# Fitting a minibinder to a bacterial SRPBCC family protein

A phenylalanine juts from a helix of this bacterial SRPBCC family protein, ringed by leucines and isoleucines of a 77-residue minibinder. Nearby, the binder's last strand pairs with a target strand.

Target sequence: MRTIPYLKNTVILQYIINTPFKVDKVFDFFIDDNFSKYYSKIAKGHDYFFLRAGKRIEVGSIIDCEESAGNQSIRHEYHVSDIIRNERIAYFSKPSYMKIKLPWKVIDTISNTYVYYDFESIHSESSNIRLTIGIQFSSKYEKIFSVFFGGMIPWKNHCKEEMEGLKRVLVDTL

Starting binder: MSESIQELIDEIQEYYDLVAKHSGDVDATRKRVDAIQALLRTAREQGETEVTMKLHGMNVTIFFTPDDYPIEIDLND

Predicted complex (target, then binder):
């Protein structure tokens, strides 16, 4: 699988799933308008994932997305930055406001999200998908909170749920 | 590398001090912070370039370079 670029002030989450499908079928699921169609079925906090123009994802495509995990919610404007046939789909967000609901107040923070889906043939009839999410925080304190004081727990749970849900959707539709 | 480890130790302490100032009961958090910082101090003394720890059910790897400490979380068990 391909390497992930270094990003300053970023926490990287990674999760790999195995699918019983050829890589080209799995890759085309993403490129076609299927991920948008099944977004809310993949994970509980998935509100929408909407391709602004066209019916297929291309470099330069803009995707509007809203999701939540536990006490945190965020709206993204994703820009597709890289597509390598059967190997990688990558996109990054413009700066986005993360809402964090605490018992005594709601905190708004700014973050950028980098998403890499990496695909690899394992054998002739199976493939791996690695999700890498880079969360780039606006300050060191938010990074410290996320990693050492529990702020990442909802997103850890969300990432696992998302990838297992994706596997389920792939099995149901391919 | 030892400077980025010390930087992380200091930043964790700064955040804990902020939380303690605004919170009534932080004893469990203080114990966790103390354990994390002890592990980081040991890594600094031994010249380690990375550490792995389990935090809140996450397998966290911290890499220490001269001017940063990249953090990766592997969610596969």
């Amino acid at each position: 699988m391909r390497t992930i670029p270094y990003l300053k002030n970023t926490v990287i989450l990674q999760y790999i799933i195995n699918t019983p499908f050829k890589v080209d079928k799995v890759f085309d699921f993403f490129i076609d308008d299927n991920f948008s169609k099944y977004y809310s079925k993949i994970a509980k906090g998935h509100d929408y994932f909407f391709l602004r123009a066209g019916k297929r994802i291309e470099v330069g495509s803009i995707i509007d997305c809203e999701e939540s995990a536990g006490n945190q919610s965020i709206r993204h404007e994703y820009h597709v930055s890289d597509i390598i046939r059967n190997e990688r789909i990558a996109y990054f967000s413009k700066p986005s406001y993360m809402k964090i609901k605490l018992p005594w107040k709601v905190i708004d923070t700014i973050s950028n999200t980098y998403v890499y889906y990496d695909f690899e043939s394992i054998h002739s009839e199976s493939s791996n998908i690695r999700l890498t999410i880079g969360i780039q925080f606006s300050s060191k304190y938010e990074k410290i909170f996320s990693v050492f004081f529990g702020g990442m727990i909802p997103w850890k749970n969300h990432c696992k749920e998302e990838m297992e849900g994706l596997k389920r959707v792939l099995v149901d539709t391919l | 590398m030892s400077e980025s480890i010390q930087e992380l130790i200091d930043e964790i302490q700064e955040y804990y001090d902020l939380v303690a100032k605004h919170s009534g009961d932080v004893d469990a958090t203080r114990k966790r912070v103390d354990a994390i910082q002890a592990l980081l101090r040991t890594a600094r003394e031994q010249g380690e370039t990375e550490v792995t720890m389990k935090l809140h059910g996450m397998n966290v790897t911290i890499f220490f370079t001269p001017d940063d400490y990249p953090i990766e979380i592997d969610l596969n068990d």

That phenylalanine is the target's F148. All structures and binding outcomes here are computational estimates, and none has been measured. Each variant makes swaps in the parent sequence, meaning the best binder so far, and is compared with it.

## The first helix and the tail

What does E11N do in the binder's first helix? Predicted affinity decreases sharply. E11 lies against target K140 and I144 and forms a salt bridge with the lysine, whereas the shorter, neutral asparagine makes no steady contact. Binder E14 also loses its hydrogen bond to target Y141.

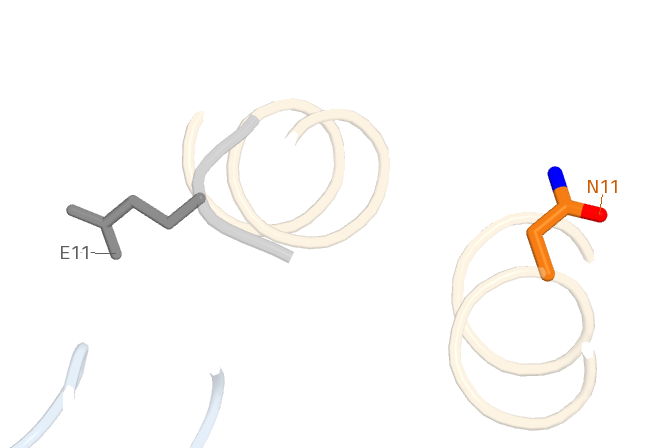
E11N, with the old binder overlaid on the new pose, shows the old side chain in gray and the new in orange; target residues, blue in other close-ups, are too distant to draw. Throughout, dashed lines are the polar contacts of just the one model drawn; the description keeps to bonds found in a majority of the models.

How does L75N fare in the tail? It brings a large decrease in predicted affinity. Asparagine keeps the backbone hydrogen bond with target Q14 and adds one to the backbone of K156, but gives up leucine's packing against Q14, C159 and K160. The new polar contact apparently cannot replace that nonpolar surface.

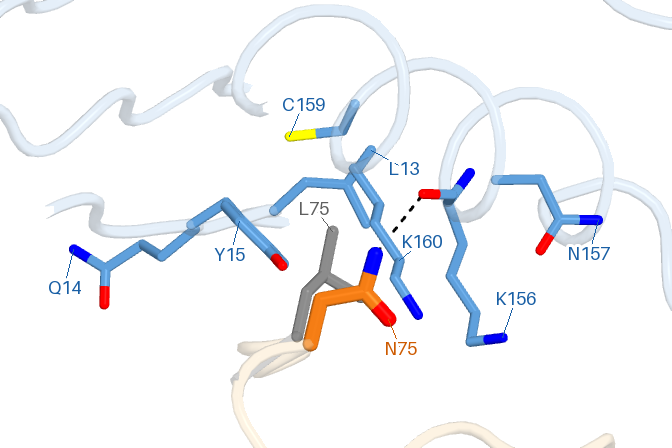
L75N among target Q14, Y15, K156, C159 and K160.

What follows from E14P, Y16N and V60D together? Predicted affinity decreases steeply, and the binder cannot be placed reliably. In the parent sequence, E14 hydrogen-bonds to target Y141 and Y16 rests on target F149. Proline may distort the helix, and aspartate would put a charge near target V147, but no swap can be singled out.

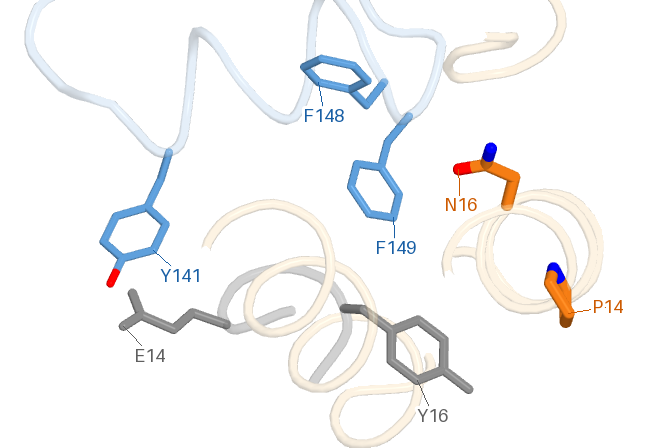
E14P and Y16N, overlaid on the parent pose near target Y141, F148 and F149.

And if E11N comes with E7R and Y16M? Predicted affinity is about unchanged. R7 makes no lasting contact, and M16 takes over tyrosine's place on target F149. This time N11 stays against target K140 and I144 without the salt bridge, so the cost of E11N seems to depend on its neighbors.

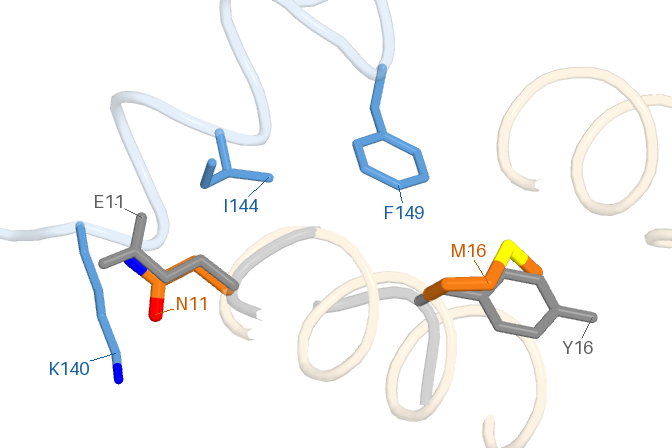
E11N and Y16M beside target K140, I144 and F149.

## The paired strand and the helical face

What happens with M53V, I73Y and L75D? Predicted affinity decreases greatly, with no dependable model of the complex. The original I73 touches target V11 and L13, while M53 only grazes target F148. Losing L75's packing plausibly contributes, as it seems to with asparagine.

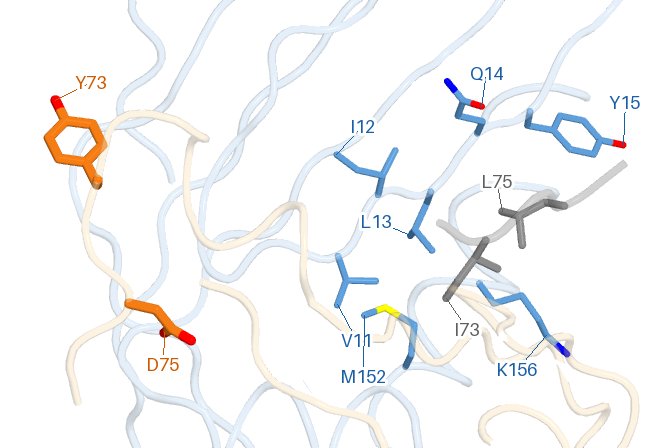
I73Y and L75D, overlaid on the parent pose by target V11, L13, Y15 and K156.

How do L8F, Y15M and I71L perform together? The decrease in predicted affinity is large. M15 and L71 keep their predecessors' partners, and F8 reaches target I144 as well as F148. Binder I12, however, loses both of those residues, suggesting that the bulky ring crowds it out, although L8F is never tested alone.

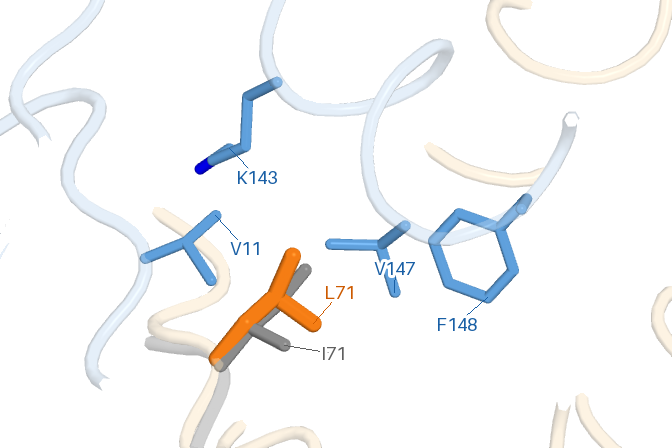
I71L against target V11, K143, V147 and F148.

What does I73Y do by itself? Predicted affinity decreases. Tyrosine preserves the packing with target V11 and L13 and the backbone pairing with target I12 and Q14. Contacts slip elsewhere, including binder M58 on target M152, so accommodating the ring may shift the binder.

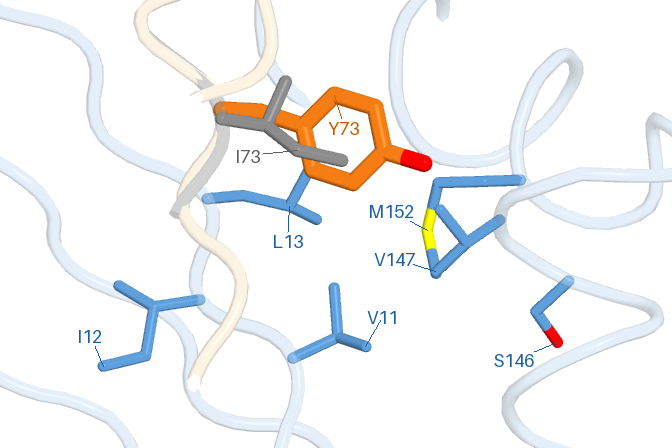
I73Y near target V11, L13, V147 and M152.

Where do L8V, V33Y and M58V lead? Predicted affinity decreases markedly, and the binding pose is uncertain. The original side chains meet target F148, F149 and the M152/K156 pair, respectively. Shrinking L8 and M58 while enlarging V33 could spoil the fit, but the effects cannot be separated.

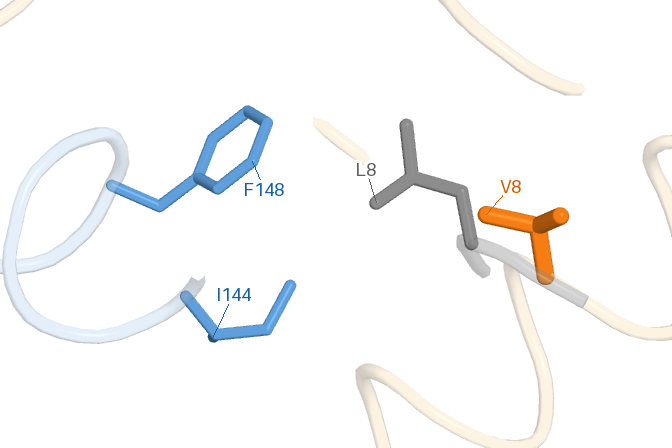
L8V, overlaid on the parent pose beside target I144 and F148.

## Around the turn between the first two strands

What comes of introducing a charge with M58D? Predicted affinity holds roughly steady. Aspartate gives up methionine's contact with target M152 but forms salt bridges with target K156 and K160, while binder H56 loses its backbone hydrogen bond to K156. Gains and losses appear to cancel, and the parent sequence keeps M58.

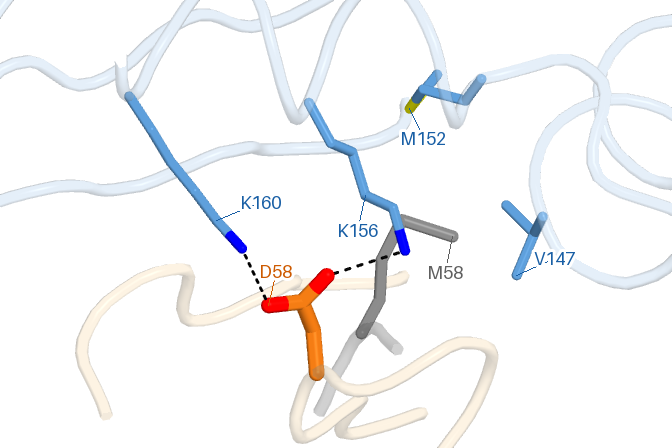
M58D with target M152, K156 and K160.

How about H56F, in the turn itself? Predicted affinity increases, and this variant becomes the parent sequence. Phenylalanine retains histidine's contacts with target F149, G150, I153 and K156 and also reaches F148, whose backbone gains a hydrogen bond from binder R32. A larger, nonpolar ring probably suits this greasy surface better than polar histidine does.

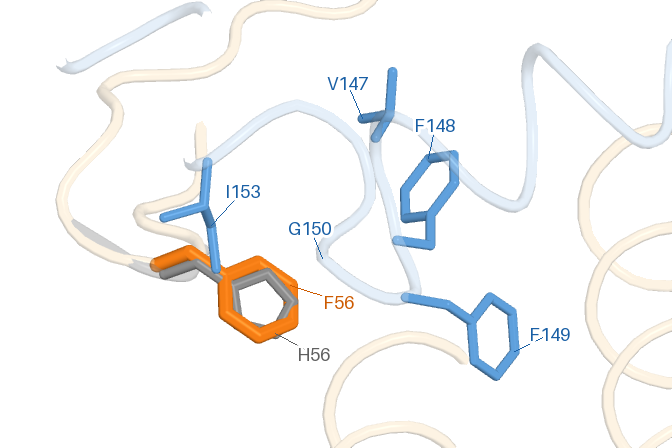
H56F against target F148, F149, G150 and I153.

## The loops flanking the paired strand

What is the effect of L8F, P70E and L75M? Predicted affinity decreases substantially. E70 adds a salt bridge to target R2, but M75 lacks leucine's contact with target K160. As in the earlier L8F variant, binder I12 leaves target I144 and F148, and here binder I36 leaves F148 too. The repeat casts suspicion on F8 without isolating it.

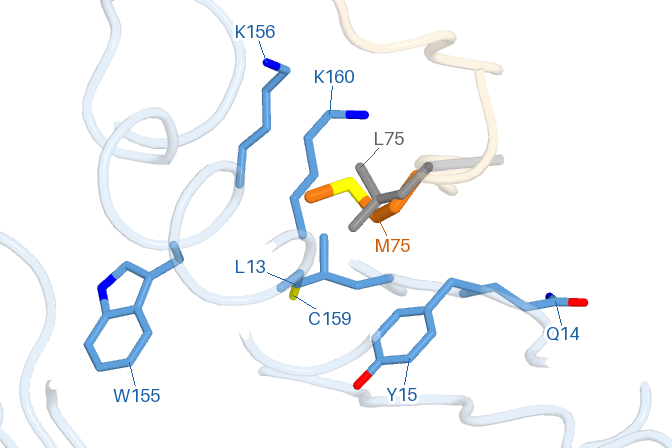
L75M among target Q14, Y15, K156, C159 and K160.

How does the binder respond to I36L, Y69Q and I71L? Its predicted affinity decreases sharply, and no trustworthy pose emerges. In the parent sequence, I36 and I71 both touch target F148, and Y69 lies along target K143. Leucine branches differently from isoleucine, which might matter around F148, though losing the tyrosine could also be responsible.

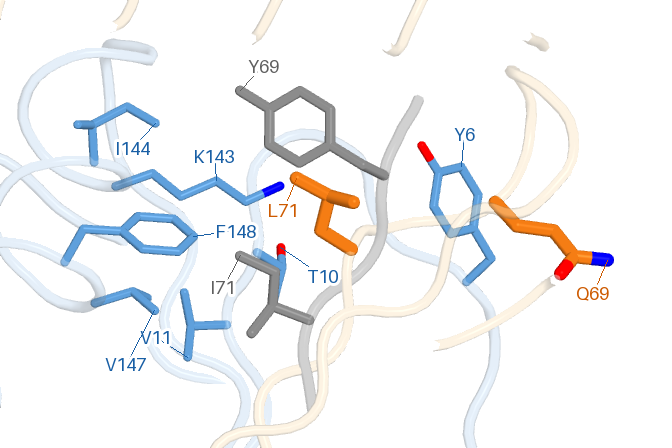
I71L and Y69Q, overlaid on the parent pose near target V11, K143, V147 and F148.

What about M53A, I73L and L75N? A large decrease in predicted affinity results, with the binder's placement unresolved. I73 and L75 normally cover target residues from V11 and L13 across to C159 and K160. L75N is costly alone and may be explanation enough.

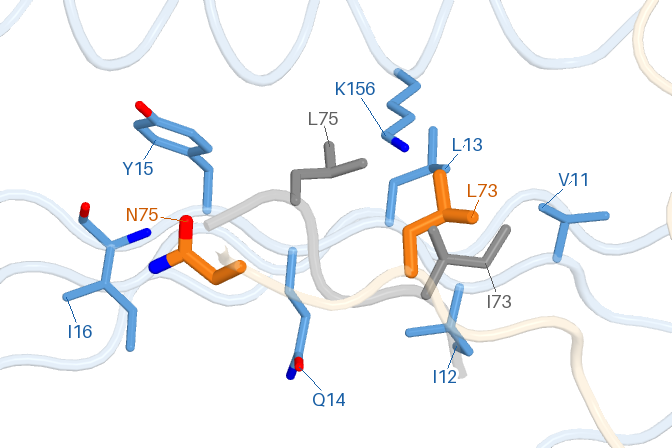
L75N and I73L by target V11, L13, Y15 and K156.

What do E11G, M53K and D68E produce? Predicted affinity decreases heavily, and the new contacts cannot be read with confidence. The swaps alter residues that form salt bridges, E11 with target K140 and D68 with target K143. Glycine may also loosen the helix, and lysine would bring a charge near target F148.

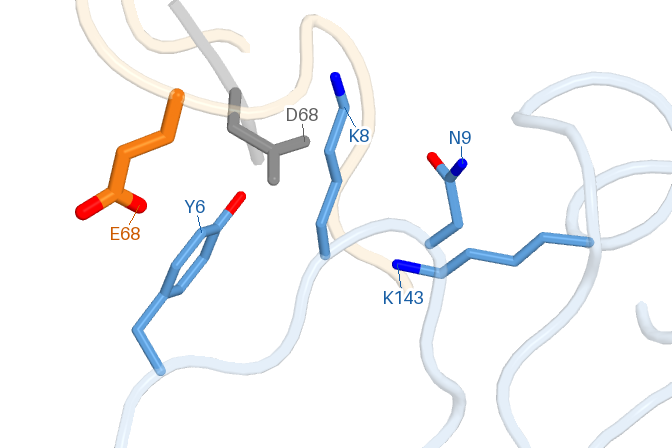
D68E beside target Y6, K8, N9 and K143.

## The aromatic patch and its rim

Does L55V make a difference? Predicted affinity stays about level, and the swap is not kept. Valine still touches target F148 but no longer reaches V147, which binder V60 picks up, perhaps in compensation. Binder H22 also gains a contact with target W104.

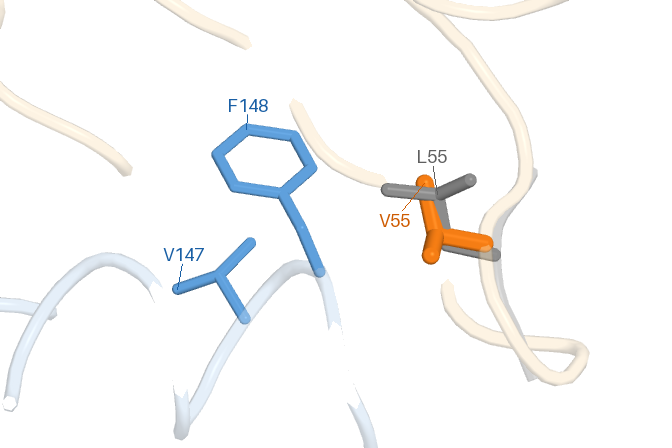
L55V next to target V147 and F148.

What if L55V is joined by S4A and Y15M? Predicted affinity increases, and all three swaps enter the parent sequence. Like the serine, A4 has no steady target contact, and V55 behaves as it does alone. M15 keeps tyrosine's partners, target Y141, I144, F145 and F149, while binder V19 now reaches F149. Flexible methionine may let the helix settle closer, but Y15M is never isolated and also appears in an earlier losing variant.

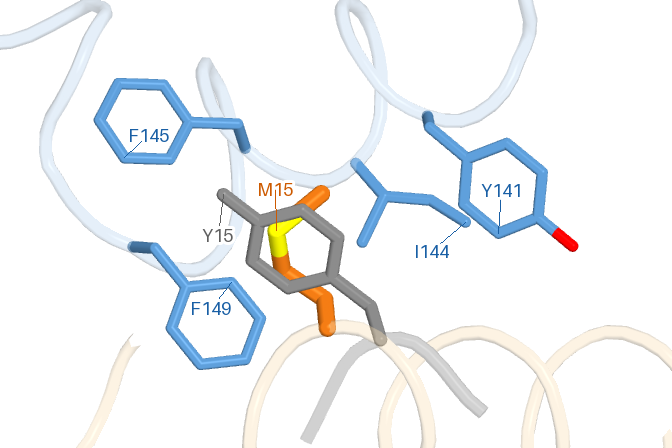
Y15M among target Y141, I144, F145 and F149.

What happens on making M15Y, V55L and F56H? Predicted affinity decreases steeply. The restored residues keep much the same partners, yet the salt bridge from binder E11 to target K140 disappears, as does the hydrogen bond from binder R32 to target F148. Only S4A now differs from the start, so it seems unlikely to explain the preceding gain by itself.

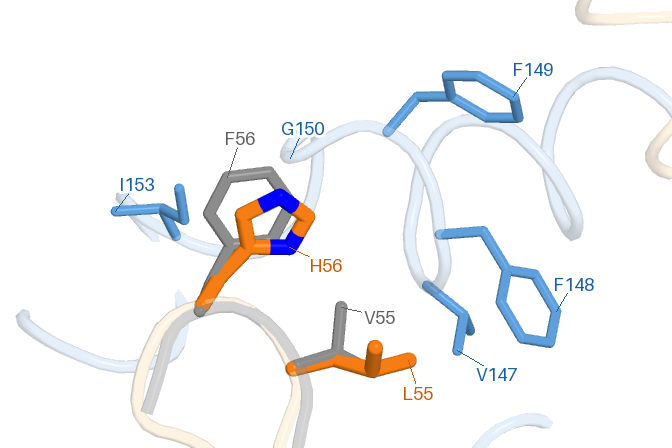
F56H and V55L near target V147, F148, F149 and I153.

How does P70S fare at the rim? Predicted affinity barely moves, and proline stays. Serine only brushes target Y6, where proline rests against it, and binder D68 and Y69 lose their polar links to target K143. The contacts do not explain why this costs so little.

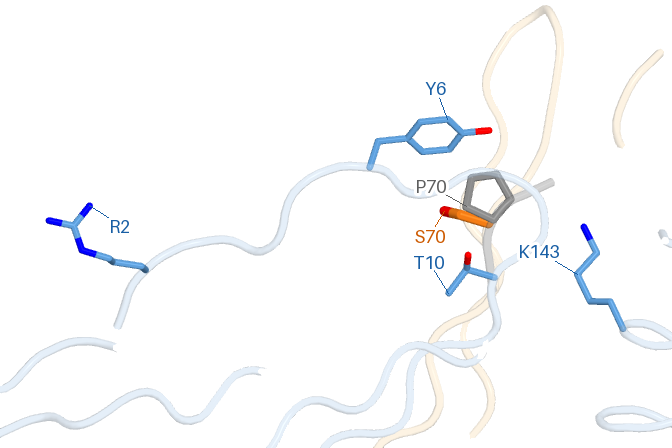
P70S with target R2, Y6, T10 and K143.

## The whole interface

The best design overall carries S4A, Y15M, L55V and H56F. Its interface is confidently modelled, and its predicted affinity is higher than the starting binder's.

Final binder: MSEAIQELIDEIQEMYDLVAKHSGDVDATRKRVDAIQALLRTAREQGETEVTMKVFGMNVTIFFTPDDYPIEIDLND

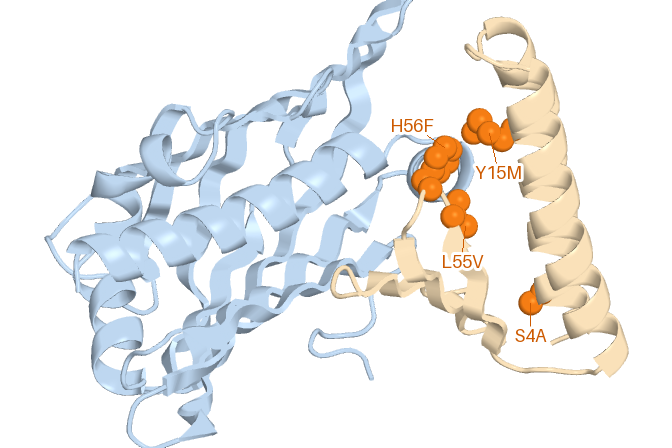
The final complex, with the target pale blue, the binder pale orange and side chains that differ from the start as orange spheres.

The predictions favor a close-fitting nonpolar cover over target F148, F149 and their neighbors, supplied by binder I12, M15, V33, I36, V55, F56, I62 and I71. Phenylalanine at binder position 56 is the only swap that raises predicted affinity alone, while M15 and V55 are supported as part of a combination. Along the target strand, the predictions favor backbone pairing with target I12 and Q14, backed by isoleucine at binder position 73 and leucine at 75.

Glutamate at binder position 11, facing target K140, is the safer choice, whereas position 58 tolerates aspartate and position 70 serine. The predictions argue against a short polar residue at 75, a bulky ring at 73 and, less certainly, phenylalanine at 8 or leucine at 71.